The target is a hydrophobin from Trichoderma, one of a family of small fungal proteins that assemble at surfaces.

Its sequence: MKMNMKVLILTGILTARAVAYDPCPTENQGVALCCRLVSGEVGVDCGFVVGEIANITLFEEACQEDNAVPRCCQDLVLGFGINCTDPVGLDN

The starting binder, a 64-residue miniprotein: QMSLTEIVIEMIKFMAKMREKILEEAEKTEDPEEAEELKRILKDFIKKFKDYIYNLVKEENKKN

A model of the two together, with the target as the first chain:
């Protein structure tokens, strides 16, 4: 049985949604940032992520361009990340 | 009692509010040269604050 074009398109859409990376799923910590220094819940010298973050490796690589590490924060205030935690997929 | 991180967060929030208030006062200032000087002083102070926090965290991280 040959699959028609509509079935192939729908299957592709559903598959892409099923594998989408959500780096910052925690409520009130949904802002993905790159921070050059980290102390507990505070990020220092932070900025918004530039580029695609389709997985933890790409997230880390995007931040490495600015000598930074990935964080999930509540807010970005004066270049500081407030109330931050680790993104999904980060090793200890 | 507050941890170092909690103290730093409160300082950041205070500095952000202070910045907003000073910018509002600069907008009310009739003399444009005085307004620009106030903004320059504020910008310099915020930069020094950021540098201070950066160095504080950097030195704290060296202890671990």
């Amino acid at each position: 049985m040959k699959m028609n074009m509509k079935v192939l398109i729908l299957t592709g859409i559903l598959t892409a949604r099923a594998v989408a990376y959500d780096p910052c799923p925690t409520e009130n910590q949904g802002v993905a940032l790159c921070c050059r220094l980290v102390s507990g819940e505070v990020g220092v010298d932070c900025g918004f992520v530039v580029g695609e973050i389709a997985n933890i490796t790409l997230f880390e690589e995007a931040c490495q361009e600015d000598n930074a590490v990935p964080r999930c924060c509540q807010d970005l205030v004066l270049g500081f990340g407030i109330n931050c935690t680790d993104p999904v997929g980060l090793d200890n | 009692q507050m941890s170092l991180t909690e103290i730093v967060i409160e300082m950041i929030k205070f500095m952000a509010k202070m910045r907003e208030k000073i910018l509002e006062e600069a907008e009310k200032t009739e003399d444009p040269e005085e307004a620009e000087e106030l903004k320059r002083i504020l910008k310099d102070f915020i930069k020094k604050f950021k540098d201070y926090i950066y160095n504080l965290v950097k030195e704290e991280n060296k202890k671990n």

The site on the target is largely nonpolar. Strands contribute Arg36, Leu37, Val38, Ser39, Val42, Val44, Val77, Phe80 and Ile82, while loops supply Gly40, Glu41, Asp45, Leu78 and Gly79. The binder faces it with two helices.

Every structure and outcome here is computed, and none is measured. Each mutant is built on, and compared with, the incumbent, the best design so far.

Problem: Does lysine 50 to glutamate, in the binder's second helix, weaken or strengthen the predicted association?

Solution: It weakens it greatly. Lysine hydrogen-bonds to the backbone of target Leu78 and lies against Leu78 and Phe80; glutamate keeps only Phe80. A carboxylate cannot donate that bond, and its charge may suit this acidic target poorly.

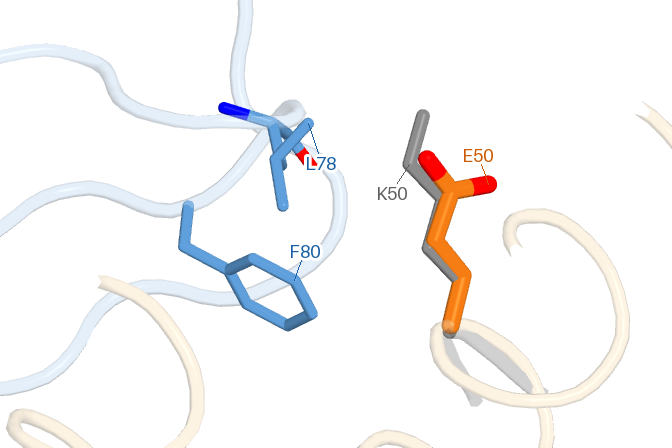
Lysine 50 to glutamate by target Leu78 and Phe80, with the old side chain gray, the new orange and the target blue. Each close-up shows one of several predicted models, with close polar atoms joined by dashes; only those that persist from model to model count as bonds in the text.

Problem: State whether methionine 15 to phenylalanine, in the first helix, is predicted to favour binding.

Solution: It is unfavourable. Both side chains only graze target Leu78. Binder Ile46 gains Leu78 and binder Tyr54 gains Asp45, so the contacts do not explain the decline.

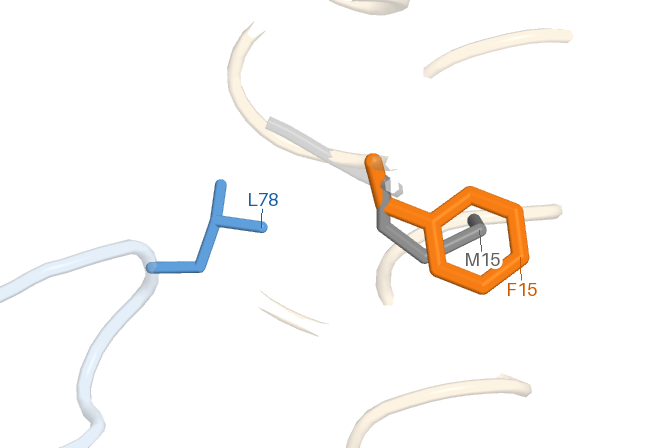
Methionine 15 to phenylalanine by target Leu78.

Problem: Suppose we change lysine 58 to phenylalanine, in the second helix. What happens to predicted binding?

Solution: It stays about level. A glancing touch on target Leu37 becomes a real contact, apparently to little benefit, and the incumbent stays.

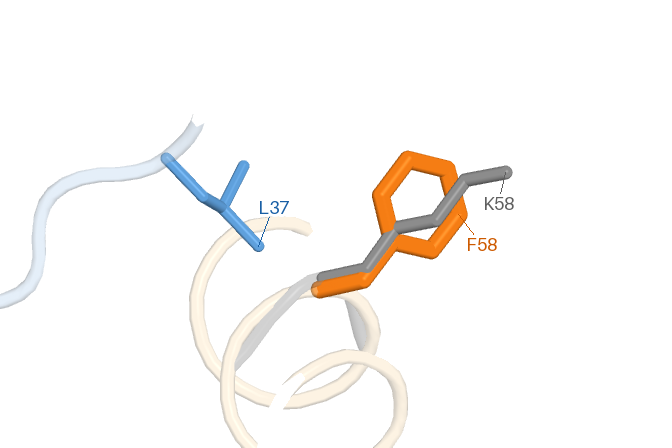
Lysine 58 to phenylalanine by target Leu37.

Problem: Does lysine 13 to phenylalanine, in the first helix, weaken or strengthen the modelled association?

Solution: It strengthens it. Lysine has no steady partner, whereas the ring settles against target Ile82, plausibly burying nonpolar surface. Binder Ile9 gains Glu41 and Tyr54 gains Asp45, though Lys50 no longer rests on Leu78. This mutant becomes the incumbent.

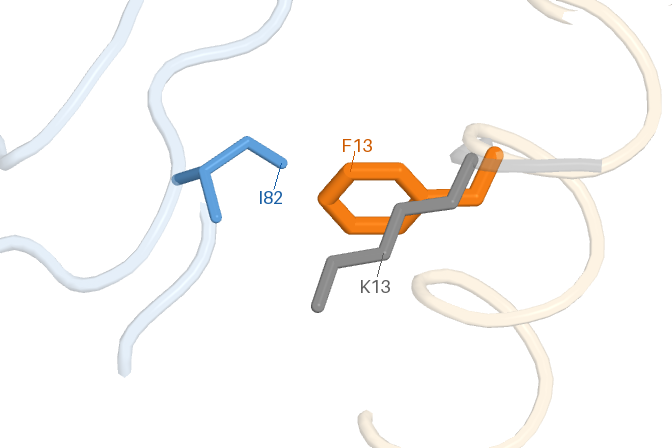
Lysine 13 to phenylalanine by target Ile82.

Problem: Is phenylalanine 13 to methionine favourable or unfavourable for predicted binding?

Solution: Unfavourable. Methionine meets target Val77 instead of Ile82, and the new contacts with Glu41 and Asp45 disappear. Being nonpolar seems insufficient here.

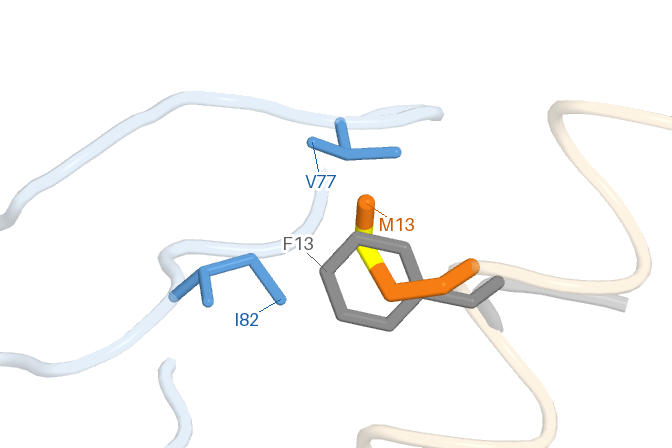
Phenylalanine 13 to methionine by target Val77 and Ile82.

Problem: What is binding expected to do if we change phenylalanine 13 to tyrosine?

Solution: Decrease. The ring still meets target Ile82, so the contacts offer no explanation. Perhaps the added hydroxyl is costly to remove from water.

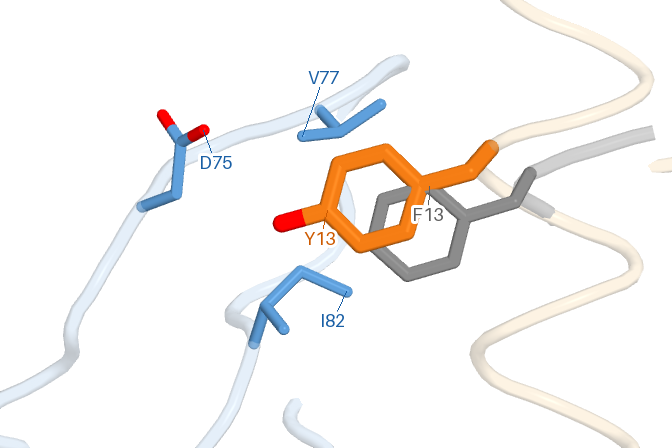
Phenylalanine 13 to tyrosine by target Asp75, Val77 and Ile82.

Problem: Does isoleucine 12 to phenylalanine, in the first helix, weaken or strengthen the computed association?

Solution: It weakens it severely. Isoleucine nestles among target Val77, Phe80 and Ile82, while the mutant cannot be reliably placed on the target. The ring is probably too bulky.

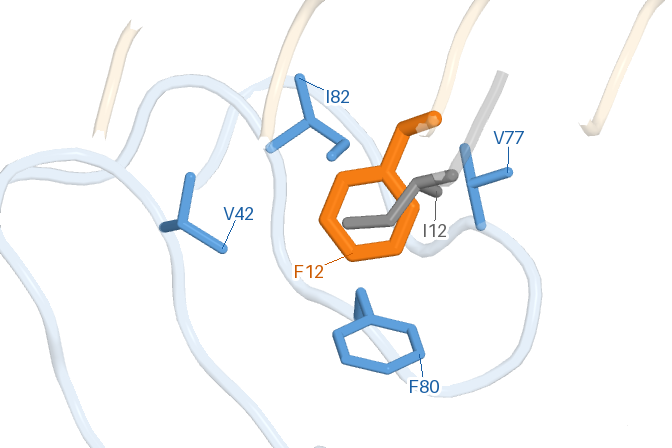
Isoleucine 12 to phenylalanine by target Val42, Val77, Phe80 and Ile82.

Problem: State whether asparagine 61 to proline, late in the second helix, is predicted to favour binding.

Solution: It is unfavourable. Asparagine hydrogen-bonds to the backbone of target Val38; proline makes no lasting contact and may disturb the helix. A new bond from binder Glu60 to target Ser39 evidently fails to compensate.

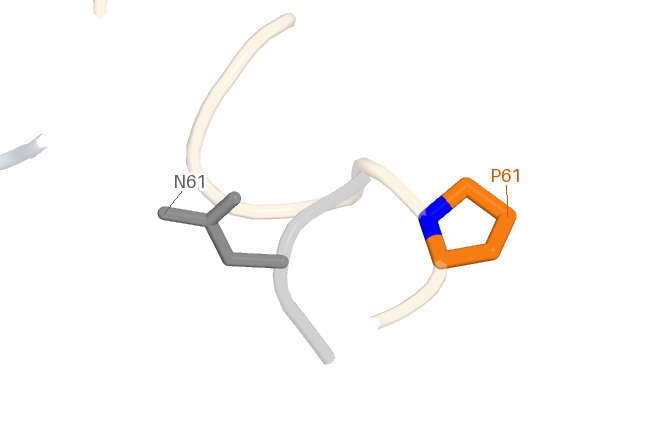
Asparagine 61 to proline, with the old binder overlaid on the new pose and no target residue near enough to draw.

Problem: We introduce isoleucine 9 to threonine, in the first helix. What happens to modelled binding?

Solution: It stays roughly put. Isoleucine touches target Glu41 and Val42, while threonine only brushes Val42. Binder Thr5 gains a hydrogen bond to the Ser39 backbone, possibly offsetting the loss. The incumbent stays.

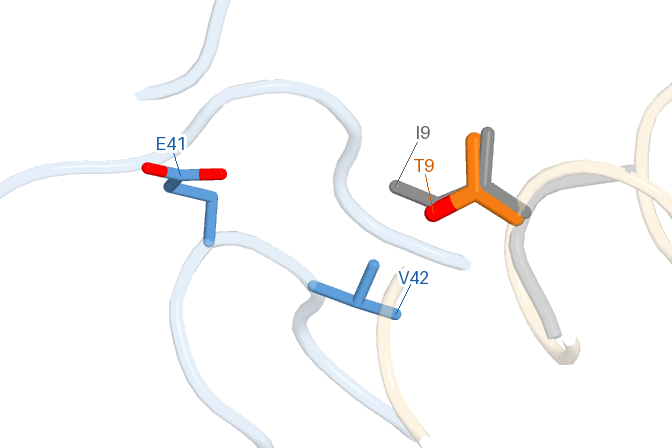
Isoleucine 9 to threonine by target Glu41 and Val42.

Problem: Does tyrosine 54 to glutamine, in the second helix, weaken or strengthen the predicted association?

Solution: It weakens it sharply. Glutamine keeps target Leu37 and Val44 but loses Asp45. Binder Lys50 regains Leu78, hydrogen bond included, and Lys58 gains Leu37, yet these seem no substitute for a broad ring over nonpolar side chains.

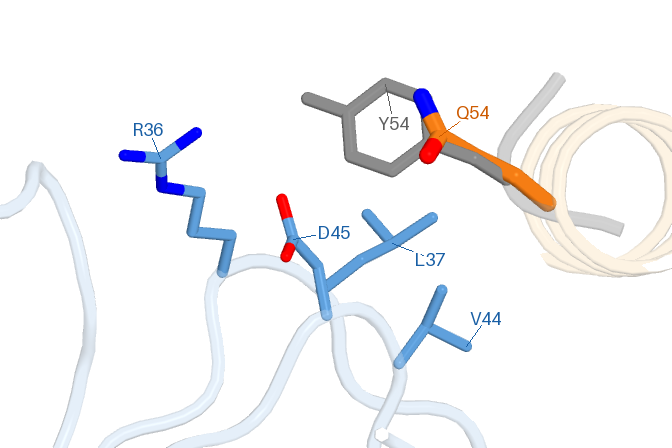
Tyrosine 54 to glutamine by target Arg36, Leu37, Val44 and Asp45.

Problem: Are isoleucine 9 to glutamate and isoleucine 12 to alanine, together, favourable or unfavourable for computed binding?

Solution: Neither; the pair looks neutral and is not kept. Position 9 trades target Glu41 and Val42 for Ile82, and Ala12 retains only Phe80. Binder Val8 now reaches Phe80, and Thr5 rests against Ser39 and bonds to its backbone. These neighbours may compensate, but the two mutations cannot be judged separately.

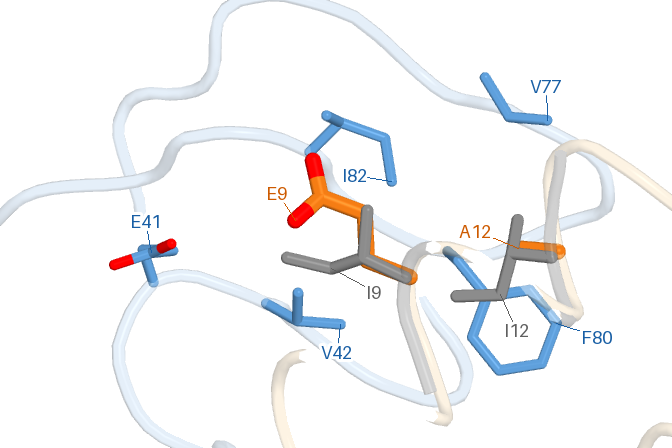
Isoleucine 9 to glutamate and isoleucine 12 to alanine by target Glu41, Val42, Val77, Phe80 and Ile82.

Problem: We combine phenylalanine 13 to leucine with isoleucine 53 to methionine, in the second helix. What happens to predicted binding?

Solution: It falls steeply. Leu13 meets target Val77 instead of Ile82, while position 53 keeps Phe80. Binder Thr5 loses Val42 and Ile9 loses Glu41. This mutant alone cannot apportion the blame.

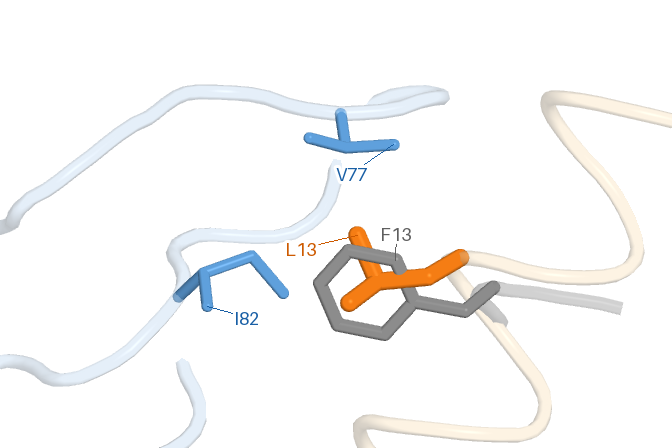
Phenylalanine 13 to leucine by target Val77 and Ile82.

Problem: Does phenylalanine 13 to arginine weaken or strengthen the modelled association?

Solution: It weakens it. Arginine only skims target Gln74, Ile82 and Asn83. Binder Ile9 gains Ile82, but Tyr54 loses Asp45. A flexible, charged chain presumably covers Ile82 less well than the ring.

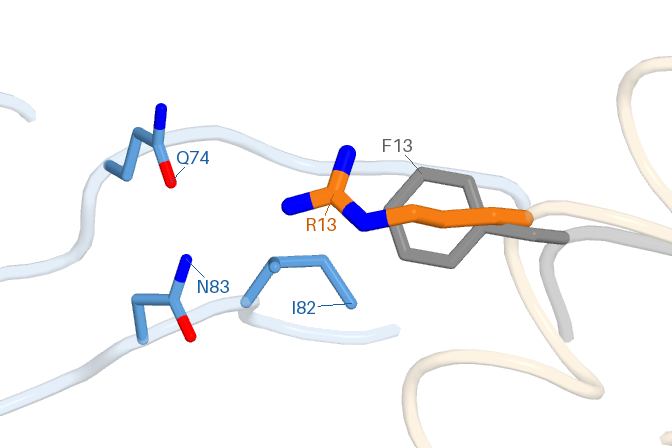
Phenylalanine 13 to arginine by target Gln74, Ile82 and Asn83.

Problem: State whether tyrosine 54 to phenylalanine with asparagine 61 to phenylalanine is predicted to favour binding.

Solution: The pair is strongly unfavourable. Phe54 keeps tyrosine's partners and adds target Arg36, and binder Lys50 regains Leu78. Phe61, however, gives up the Val38 hydrogen bond and merely grazes Leu37 and Val38. That loss is a suspect, as with proline, but is not isolated here.

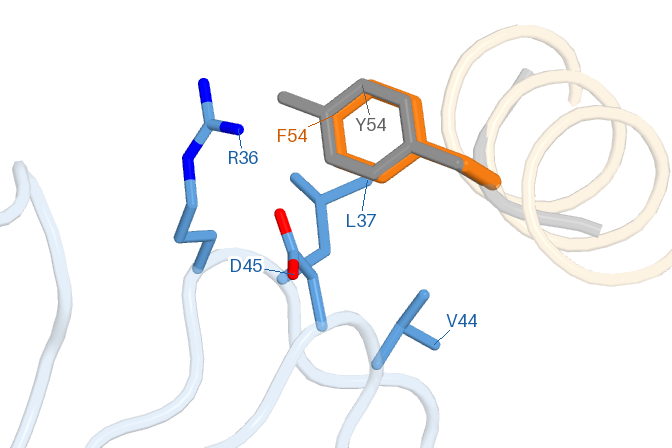
Tyrosine 54 to phenylalanine by target Arg36, Leu37, Val44 and Asp45.

Problem: What is binding expected to do if we change methionine 15 to tyrosine?

Solution: Stay about the same, so the incumbent remains. Tyrosine, like methionine, hardly reaches target Leu78. Neither ring tried here finds a real partner.

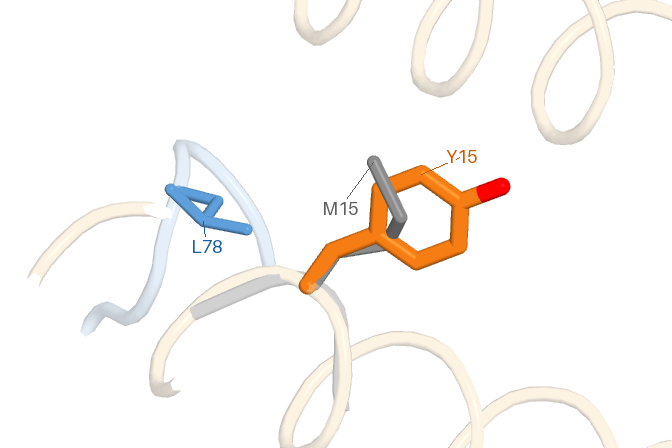
Methionine 15 to tyrosine by target Leu78.

Problem: Does isoleucine 12 to leucine, with lysine 50 to glutamate, weaken or strengthen the computed association?

Solution: It weakens it greatly. The incumbent uses these positions to touch target Val77, Phe80 and Ile82, but the mutant yields no trustworthy complex. Glu50 was already damaging alone, so leucine's share is unknown.

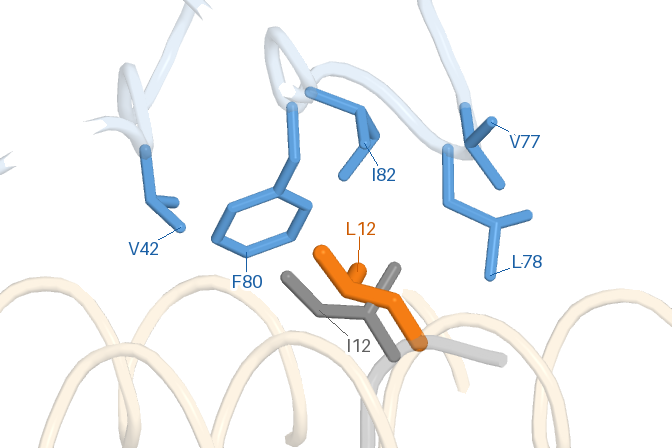
Isoleucine 12 to leucine by target Val42, Val77, Leu78, Phe80 and Ile82.

Problem: Is threonine 5 to serine, in the first helix, with tyrosine 54 to phenylalanine favourable or unfavourable for predicted binding?

Solution: Favourable, and both mutations enter the incumbent. Threonine hydrogen-bonds to target Ser39 and touches Val42; serine simply rests against Ser39. Phe54 adds Arg36 to Leu37, Val44 and Asp45. Neither mutation can claim the credit alone, but the result points to Phe61 as the likelier fault in the earlier pair.

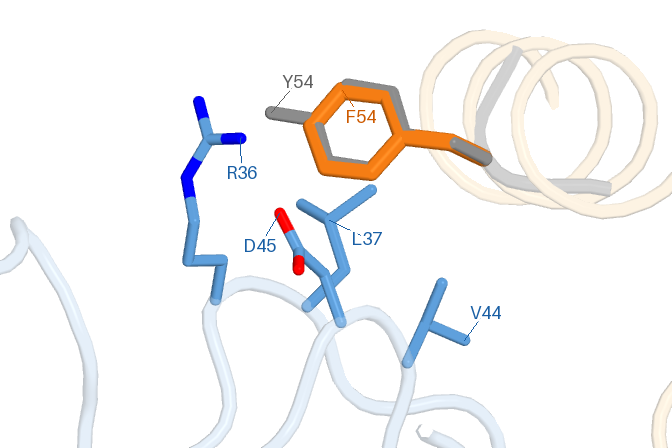
Tyrosine 54 to phenylalanine by target Arg36, Leu37, Val44 and Asp45.

Problem: We introduce valine 57 to asparagine, in the second helix. What happens to modelled binding?

Solution: It drops drastically. Valine sits among target Leu37, Ser39 and Val44, whereas the mutant finds no dependable placement. Burying a polar amide there is probably costly.

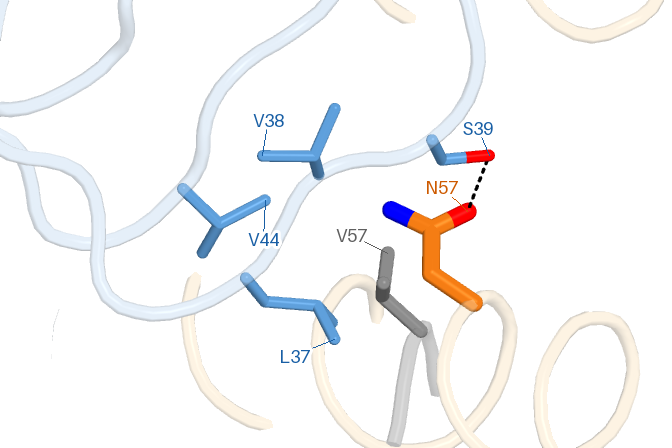
Valine 57 to asparagine by target Leu37, Val38, Ser39 and Val44.

Problem: Does isoleucine 53 to methionine, by itself, weaken or strengthen the predicted association?

Solution: It weakens it greatly. Both residues touch target Phe80, so the contacts leave this unexplained; isoleucine's stiffer, branched shape may fit better. This mutation could also account for the earlier decline alongside Leu13.

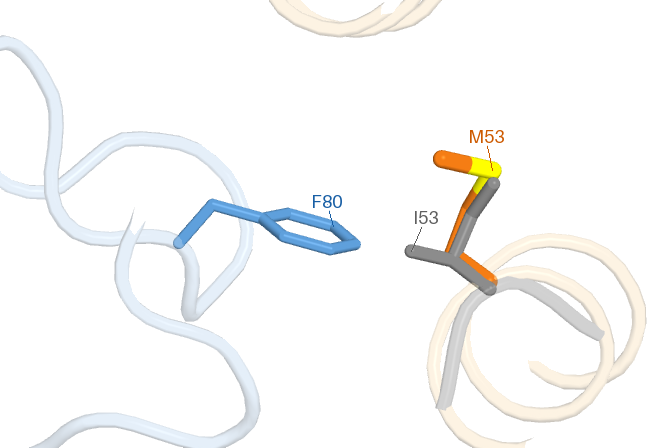
Isoleucine 53 to methionine by target Phe80.

The best design carries threonine 5 to serine, lysine 13 to phenylalanine and tyrosine 54 to phenylalanine. It is predicted to bind far better than the start, with a confidently modelled interface.

Its sequence: QMSLSEIVIEMIFFMAKMREKILEEAEKTEDPEEAEELKRILKDFIKKFKDYIFNLVKEENKKN

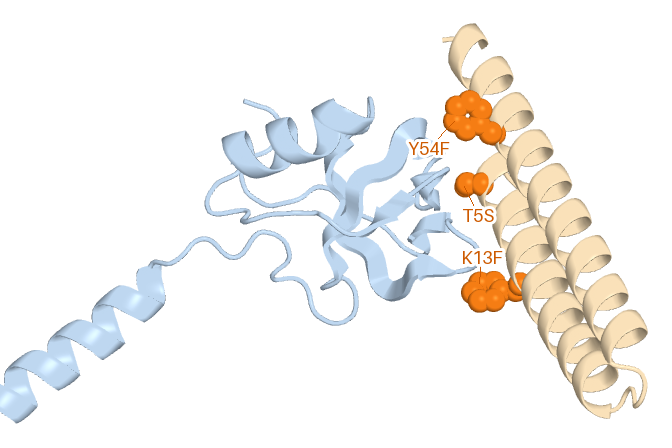
The final complex, with the target pale blue, the binder pale orange and the changed side chains as orange spheres.

What does this target want? The predictions favour nonpolar side chains of the right shape over two patches. Around target Val77, Leu78, Phe80 and Ile82, the binder offers Ile12, Ala16, Phe49 and Ile53, with Lys50 alongside and a plain phenyl ring at 13. Over target Leu37 and Val44, it does best with an aromatic ring at 54 and the small, nonpolar Val57. At the edges, Asn61 bonds to the target's Val38 backbone and Ser5 meets Ser39. Binder position 9 looks tolerant, and rings at 15 or 58 bring no gain.

The predictions argue against a bulky ring at 12, glutamate at 50, methionine at 53, polar amides at 54 or 57, and replacing Phe13 or Asn61. They favour fit over added contacts, which alone are no promise of a better design.